The target is a response regulator from Cytophagales, possibly a single domain of it: MMKKVECILLVDDDEATNYLNELMITELDLTEHLLQARNGKMALDLLQEHARQHQRLPNLILIDINMPVMDGFAFINAYRQLNLHSNPSLIAVLTTSPNASDMERVRNIGINDYIVKPLTEQILLKLLEKL

The starting binder is a nanobody (VHH): QVQLVESGGGLVQPGGSLRLSCAASGFEFRYMRMSWVRQAPGEGFEWVSSIYHDGITEDGDSAKGRFTTSRDDAKNTLYLQMSNLQPEDTGVYYCATGAGGDEDLNFTSWGQGTQVTVSS

Modelled complex:
């Protein structure tokens, strides 16, 4: 019997990516709630609002690093400093970036999951097992 | 609308120094990676350096040991301190924001550039 996670947040400015990932997550029935944001600022505001209203916070955040308004590195730093819940989300980077420097920086800030798009069912299920 | 305005270029003798500035507006500067890119006469663009939101820098080969990139988030300003300039450093220096770097120059916004000329 598969266990659903309670909440997943997708943060990406690319509408096609968000749509395809939503379809995969919904078809596989992986979460009770799916949240989406199109940049780091929107994601941060959404999480702060949910925390303030005692609404669910994500178990998993999938985030692109290259976004307008607030890039993914700035978001990750701000999210961690807010300390919104005692069991922080698992953060995985999902990006098209081929830059070795981006991969190294992600590792250096303590994120072990760097995923080059596209997100596959196998990769997503493996991430969810860490919860 | 995003605006990036470079200044501080000029004529300098070999071995000299210049400090370039880039005034940014129209976006949340403190949240964004910023970069310097240059173009020598008749050449393509060369990534010079990047600085992340937290002040950590990455330098291209041309910048290592001679150029220092910094940012002042209170003033929405990016800086490039250049020292020991040589004729090969002559070119137009651009400020850029977004996801470019050592392996591609796919920045979302660019300034109009400031001319640096190194000659005796």
């Amino acid at each position: 019997m598969m266990k659903k996670v309670e909440c997943i947040l997708l943060v990406d400015d690319d509408e096609a990516t968000n749509y395809l990932n939503e379809l995969m997550i919904t078809e596989l029935d992986l979460t009770e709630h799916l949240l989406q944001a199109r940049n780091g600022k929107m994601a941060l505001d959404l999480l702060q609002e949910h925390a303030r209203q005692h609404q669910r916070l994500p178990n998993l955040i999938l985030i692109d690093i290259n976004m307008p308004v607030m890039d993914g590195f700035a978001f990750i730093n701000a999210y961690r400093q807010l300390n919104l819940h005692s069991n922080p989300s698992l953060i995985a980077v999902l990006t098209t970036s081929p830059n070795a420097s981006d991969m190294e920086r992600v590792r250096n800030i303590g994120i072990n999951d760097y995923i080059v798009k596209p997100l596959t069912e196998q990769i997503l299920l493996k991430l969810l097992e860490k919860l | 609308q995003v605006q990036l305005v470079e200044s501080g270029g000029g004529l300098v003798q070999p071995g000299g120094s210049l400090r370039l500035s880039c005034a940014a507006s129209g976006f949340e500067f403190r949240y964004m990676r910023m970069s310097w890119v240059r173009q020598a006469p008749g050449e393509g663009f060369e990534w010079v350096s990047s600085i992340y939101h937290d002040g950590i820098t990455e330098d291209g080969d041309s910048a290592k040991g001679r150029f220092t990139t910094s940012r002042d988030d209170a003033k929405n300003t990016l800086y490039l301190q250049m020292s020991n300039l040589q004729p090969e450093d002559t070119g137009v220096y651009y400020c850029a924001t977004g996801a470019g770097g050592d392996e591609d120059l796919n920045f979302t916004s660019w300034g109009q550039g400031t001319q640096v000329t190194v000659s005796s």

The site on the target spans loop residues Asp13, Ile65 to Asp71 and Asn99, and helix residues Lys41, Phe73, Ala74, Asn77, Ser101, Asp102 and Arg105. Numbering runs sequentially along each chain, not by an antibody scheme. Every structure and binding outcome here is computed, not measured. Each variant is compared with the parent sequence, the best design so far, which is initially the starting nanobody.

## Variant 1: Tyr52Trp

Binder Tyr52, in CDR2, rests against target Phe73 and Arg105. Is Tyr52Trp predicted to leave binding intact?

Result: No, it impairs predicted binding. The nanobody cannot be placed reliably, perhaps because the double ring is too bulky for this spot.

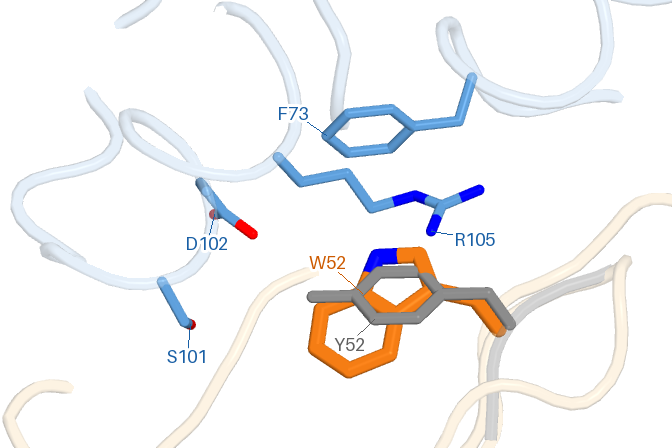
Tyr52Trp, with the old side chain in gray, the new one in orange, and target Phe73, Ser101, Asp102 and Arg105 in blue. Each close-up shows one of several predicted models, with close polar atoms joined by dashes; the description keeps to bonds found in a majority of the models.

## Variant 2: Ala99His

In CDR3, binder Ala99 lies against target Asn66. Does Ala99His sacrifice predicted binding strength?

Result: Yes, predicted strength is sacrificed, and no dependable complex emerges. A ring may not fit where a methyl group meets the target's loop.

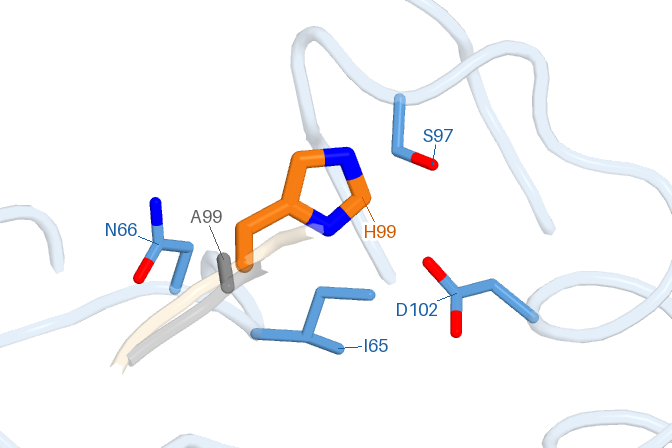
Ala99His with target Ile65, Asn66, Ser97 and Asp102.

## Variant 3: Tyr31Phe

Binder Tyr31, in CDR1, contacts target Met70 and Ala74 and shares a backbone-to-backbone hydrogen bond with Asp71. How would you characterise the outcome of Tyr31Phe?

Result: Essentially unchanged predicted binding, so the parent sequence stays. Phenylalanine keeps all these contacts, suggesting that the hydroxyl contributes little.

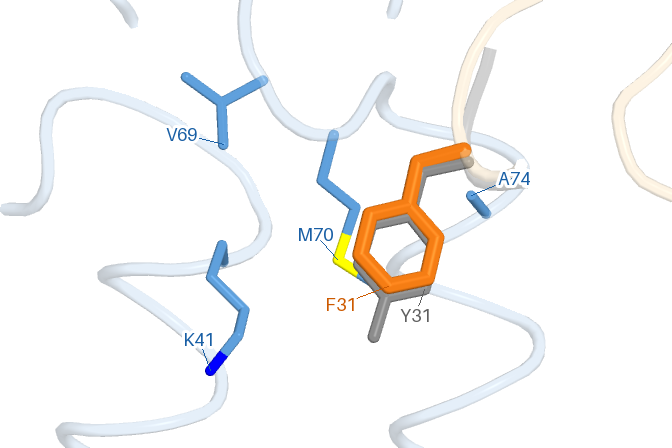
Tyr31Phe with target Lys41, Val69, Met70 and Ala74.

## Variant 4: Tyr31Arg and Tyr52Asn

Binder Tyr31 meets target Met70, Ala74 and the Asp71 backbone, while binder Tyr52 meets target Phe73 and Arg105. Are Tyr31Arg and Tyr52Asn together expected to leave binding intact?

Result: No, they impair modelled binding, leaving the nanobody's position uncertain. Losing two aromatic rings probably costs packing, though neither edit can be blamed individually.

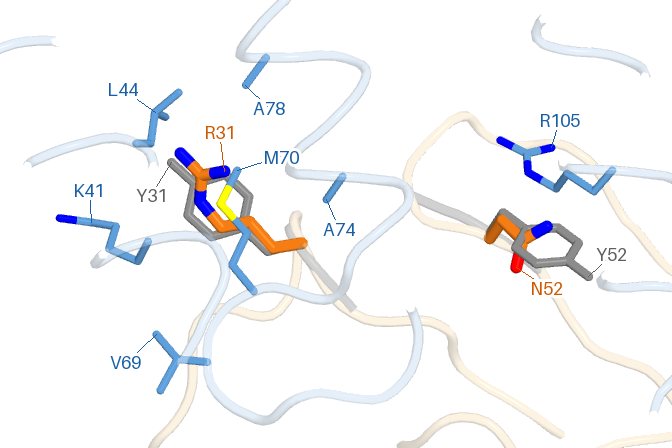
Tyr31Arg and Tyr52Asn overlaid on the parent's pose, near target Val69, Met70, Ala74 and Arg105.

## Variant 5: Arg33Tyr

Binder Arg33, in CDR1, has a backbone hydrogen bond with target Asp71 and a salt bridge with target Asp102. Does Arg33Tyr sacrifice computed binding strength?

Result: Yes, computed strength falls, with no convincing bound arrangement. The likely reason is that neutral tyrosine cannot replace the charge pairing.

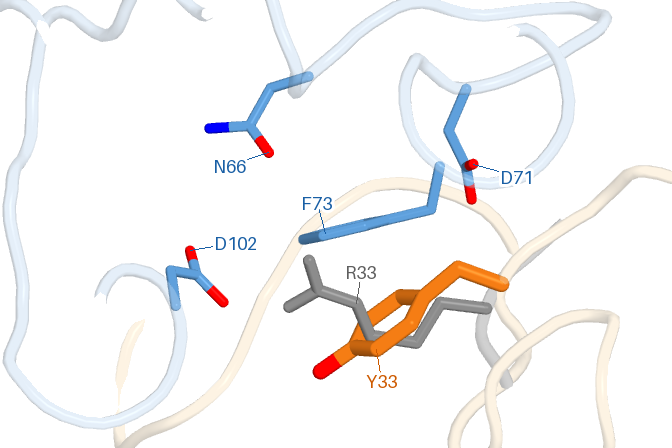
Arg33Tyr with target Asn66, Asp71, Phe73 and Asp102.

## Variant 6: Asp54Glu

Binder Asp54, in CDR2, forms a salt bridge with target Arg105. What binding outcome would you expect from Asp54Glu?

Result: Impaired predicted binding, without a trustworthy pose. Since the charge is retained, the position appears sensitive to side-chain length: one extra methylene may misplace the carboxylate.

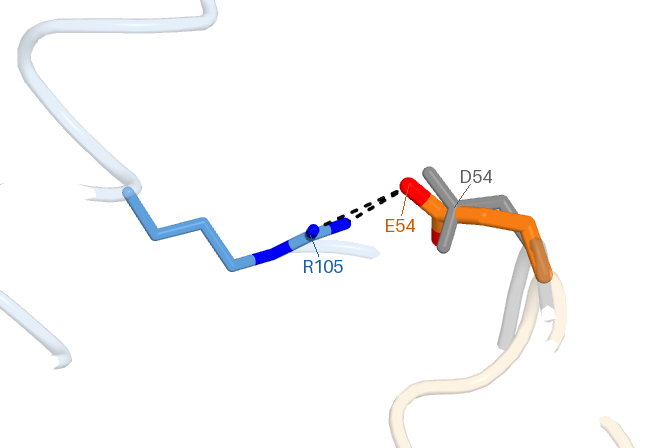
Asp54Glu with target Arg105.

## Variant 7: Asp54Ile and Ala99Asn

Binder Asp54 pairs with target Arg105, and binder Ala99 touches target Asn66. Do Asp54Ile and Ala99Asn leave modelled binding intact?

Result: No, the pair impairs it, and the predicted complex is unreliable. Isoleucine cannot form the salt bridge and asparagine needs more room than alanine, so either or both could be responsible.

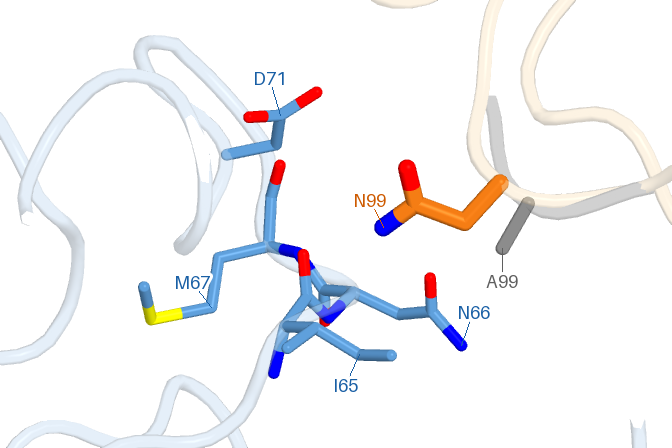
Ala99Asn overlaid on the parent's pose, with target Ile65, Asn66, Met67 and Asp71.

## Variant 8: Tyr52Asn and Asp104Gln

Binder Tyr52 sits on target Phe73 and Arg105, while Asp104, in CDR3, only grazes target Pro98 and Asn99. Do Tyr52Asn and Asp104Gln sacrifice predicted strength?

Result: Yes, predicted strength drops, and no clear docking emerges. Loss of the ring is a plausible cause, as in variant 4, but neither variant isolates Tyr52Asn.

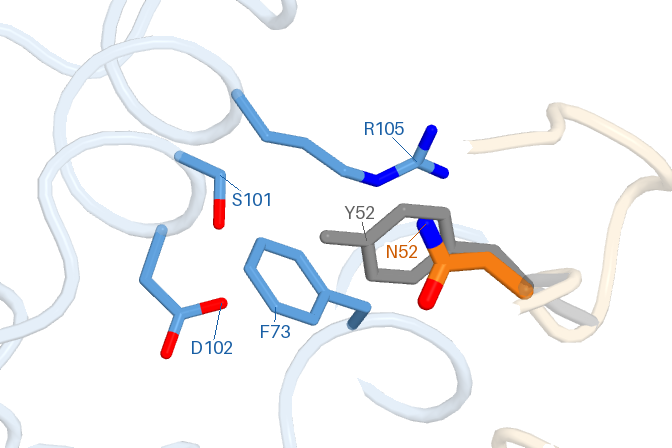
Tyr52Asn overlaid on the parent's pose, with target Phe73, Ser101, Asp102 and Arg105.

## Variant 9: Tyr52Phe and Glu103Asp

Binder Tyr52 contacts target Phe73 and Arg105, and Glu103, in CDR3, leans on target Asn99. How would you characterise the outcome of Tyr52Phe with Glu103Asp?

Result: Computed binding is about the same, and neither edit is kept. Phe52 preserves both ring contacts, suggesting that a six-membered ring suffices for this packing. Asp103 only brushes target Asn99, while binder Glu28 gains contact with target Val69.

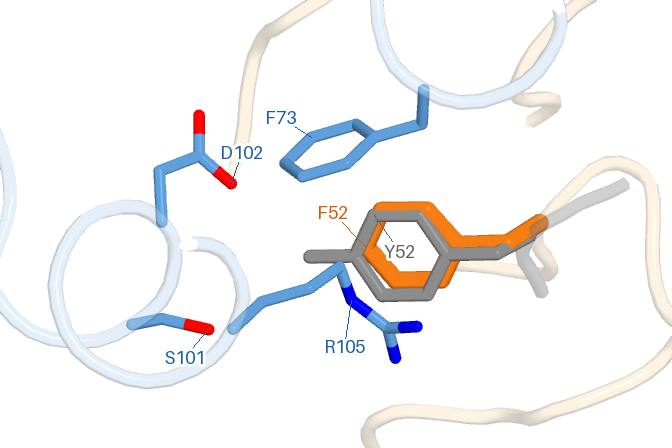
Tyr52Phe with target Phe73, Ser101, Asp102 and Arg105.

## Variant 10: Glu103Asp

In the parent sequence, binder Glu103 still lies against target Asn99. Is Glu103Asp alone predicted to leave binding intact?

Result: No, it impairs predicted binding, and the pose becomes uncertain. The shorter side chain may reach Asn99 poorly. The contacts do not establish why the same edit is tolerated alongside Tyr52Phe.

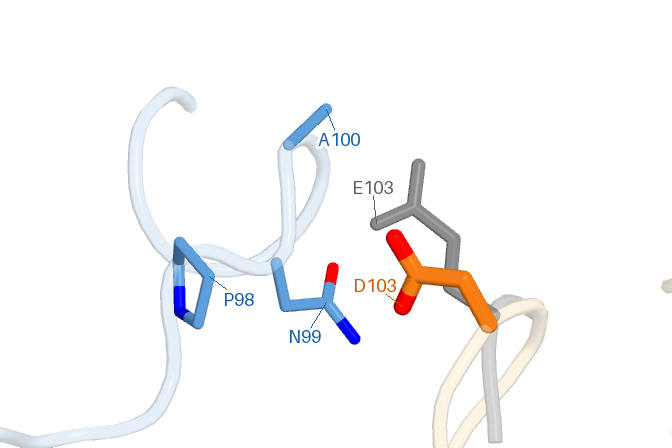
Glu103Asp with target Pro98, Asn99 and Ala100.

## Variant 11: His53Ile

Binder His53, in CDR2, nestles against target Phe73, Ala74 and Asn77. Does His53Ile sacrifice modelled binding strength?

Result: Yes, modelled strength is lost, and the nanobody has no reliable placement. A branched aliphatic side chain may fit this helix surface less well than a flat ring.

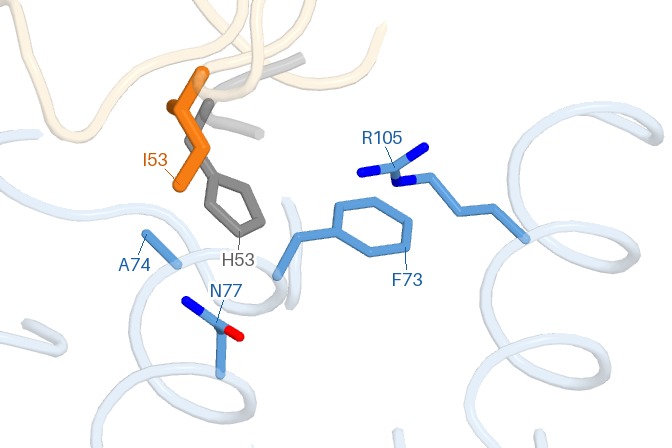
His53Ile with target Phe73, Ala74, Asn77 and Arg105.

## Variant 12: Glu58Asn

Binder Glu58, in CDR2, hydrogen-bonds to target Ser101. What binding outcome would you expect from Glu58Asn?

Result: Greatly improved predicted binding, and this variant becomes the parent sequence. Asn58 keeps the bond to Ser101. Elsewhere, binder Arg33 gains a hydrogen bond to target Asn66, and the binder's own Asp102 comes near target Asp102, a potentially repulsive pairing. Because Ser101 adjoins that acidic target residue, the benefit may come from shedding a negative charge at position 58 while staying polar.

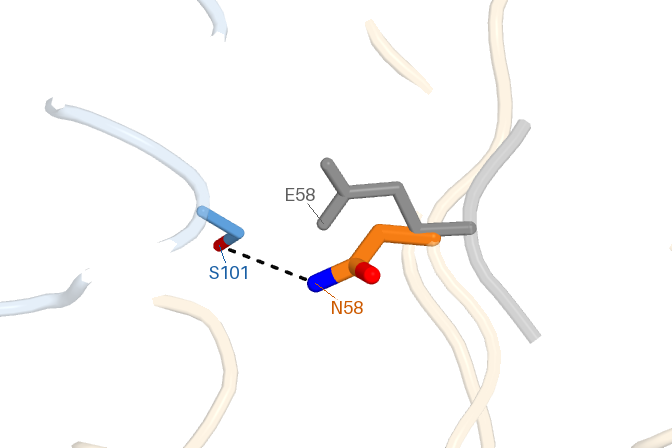
Glu58Asn with target Ser101.

## Variant 13: His53Phe and Ala99Thr

In the new parent sequence, binder His53 contacts target Phe73 and Ala74, and binder Ala99 just skims target Asn66. Do His53Phe and Ala99Thr leave predicted binding intact?

Result: Yes, and they improve predicted binding, so both join Glu58Asn in the parent sequence. Phe53 covers target Phe73, Ala74 and Asn77, while Thr99 lightly touches target Asp13, Asn66 and Pro68. Binder Asp102 gains a hydrogen bond to target Asn99, and binder Asn58 loses its bond to target Ser101. A larger, more hydrophobic ring plausibly suits the helix, but the two edits' contributions cannot be separated.

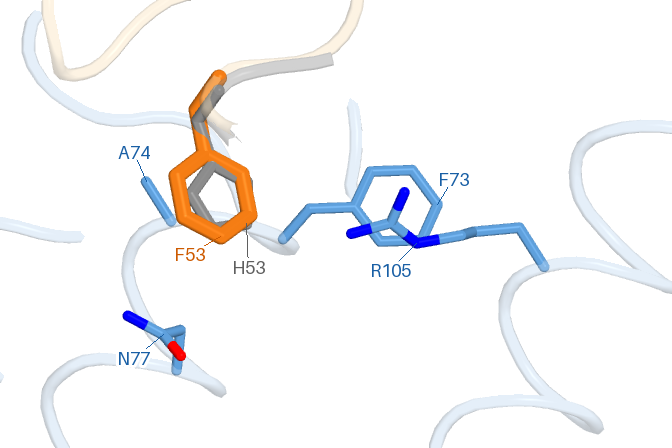
His53Phe with target Phe73, Ala74, Asn77 and Arg105.

## Variant 14: Tyr31Met

Binder Tyr31 spans target Met70 and Ala74 and bonds through its backbone to Asp71. Does Tyr31Met sacrifice computed binding strength?

Result: Yes, computed strength falls sharply. Met31 retains the Met70 contact and the backbone bond but loses Ala74. Binder Tyr52 loses a hydrogen bond it makes to target Asp102 in the parent sequence, and binder Asp102 switches its hydrogen bond from target Asn99 to Ser101. Given that phenylalanine is tolerated in variant 3, a ring here probably helps seat the wider interface.

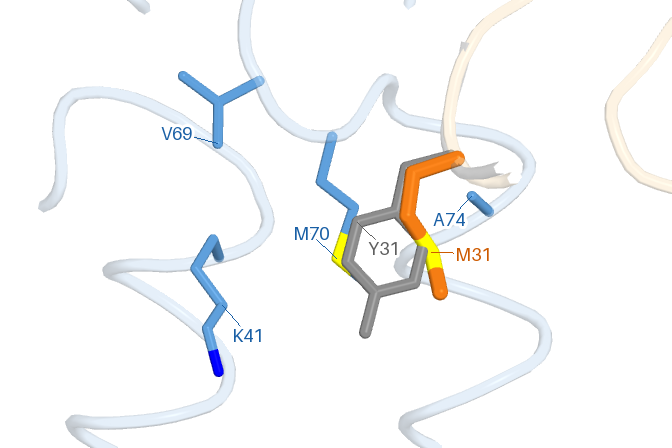
Tyr31Met with target Lys41, Val69, Met70 and Ala74.

## Variant 15: Gly101Leu and Asp104His

In CDR3, binder Gly101 makes only glancing contact with target Asn66, and binder Asp104 has no consistent partner. How would you characterise the outcome of Gly101Leu with Asp104His?

Result: Impaired predicted binding, despite added contacts. Leu101 presses on target Ser97, which His104 also grazes. Binder Asn58 touches and hydrogen-bonds to target Ser101, and binder Thr99 settles against target Asn66. Binder Asp102 moves away from target Asp102 but loses its bond to target Asn99. CDR3 may adopt a less favourable shape, although the contacts give no clear explanation.

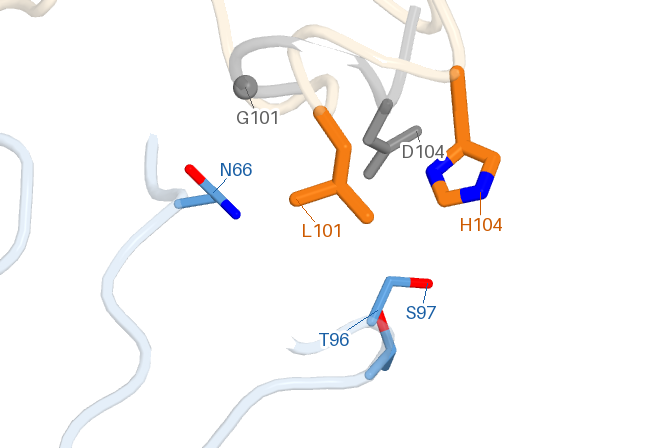
Gly101Leu and Asp104His with target Asn66, Thr96 and Ser97.

## Variant 16: Tyr52Lys

Binder Tyr52 rests on target Phe73 and Arg105 and hydrogen-bonds to target Asp102. Is Tyr52Lys expected to leave binding intact?

Result: No, it severely impairs predicted binding, and no credible complex emerges. Lysine probably both forfeits the ring packing and brings a positive charge too near Arg105.

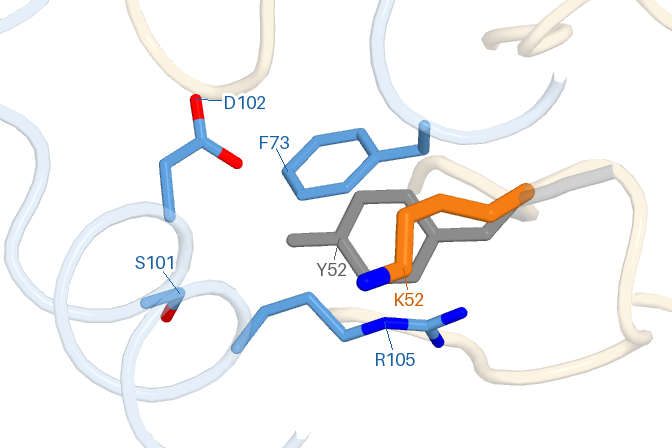
Tyr52Lys overlaid on the parent's pose, with target Phe73, Ser101, Asp102 and Arg105.

## What this target wants

The best design carries His53Phe, Glu58Asn and Ala99Thr: QVQLVESGGGLVQPGGSLRLSCAASGFEFRYMRMSWVRQAPGEGFEWVSSIYFDGITNDGDSAKGRFTTSRDDAKNTLYLQMSNLQPEDTGVYYCATGTGGDEDLNFTSWGQGTQVTVSS

Its predicted binding is far better than the starting nanobody's, and its interface is modelled with moderate confidence.

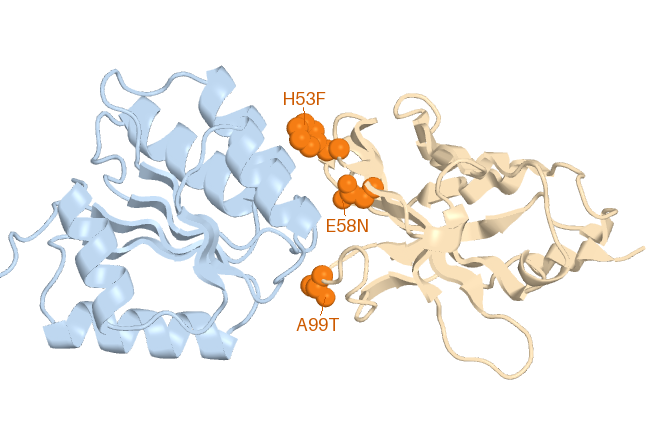
The whole final complex, with the target in pale blue, the binder in pale orange and the side chains changed from the start as orange spheres.

The predictions favour aromatic rings at binder positions 31, 52 and 53, covering target Met70, Phe73, Ala74, Asn77 and Arg105. Tyrosine or phenylalanine suits 31, tyrosine suits 52, and phenylalanine suits 53, at least alongside Thr99. Binder Met32, never edited, lies along target Pro68 to Asp71, and binder residues 31 and 33 make backbone hydrogen bonds with that aspartate.

Around this core, the predictions favour two salt bridges: binder Arg33 to target Asp102, and the short binder Asp54 to target Arg105. They strongly prefer neutral asparagine to glutamate at binder position 58, the only gain traced to a single edit, and point to a small residue such as alanine or threonine at 99.

In the binder, they argue against methionine at 31, tyrosine at 33, tryptophan or lysine at 52, isoleucine at 53, glutamate at 54, histidine at 99, and Gly101Leu combined with Asp104His. Even a charge-preserving edit deserves caution, since Asp54Glu and Glu103Asp each weaken predicted binding on their own.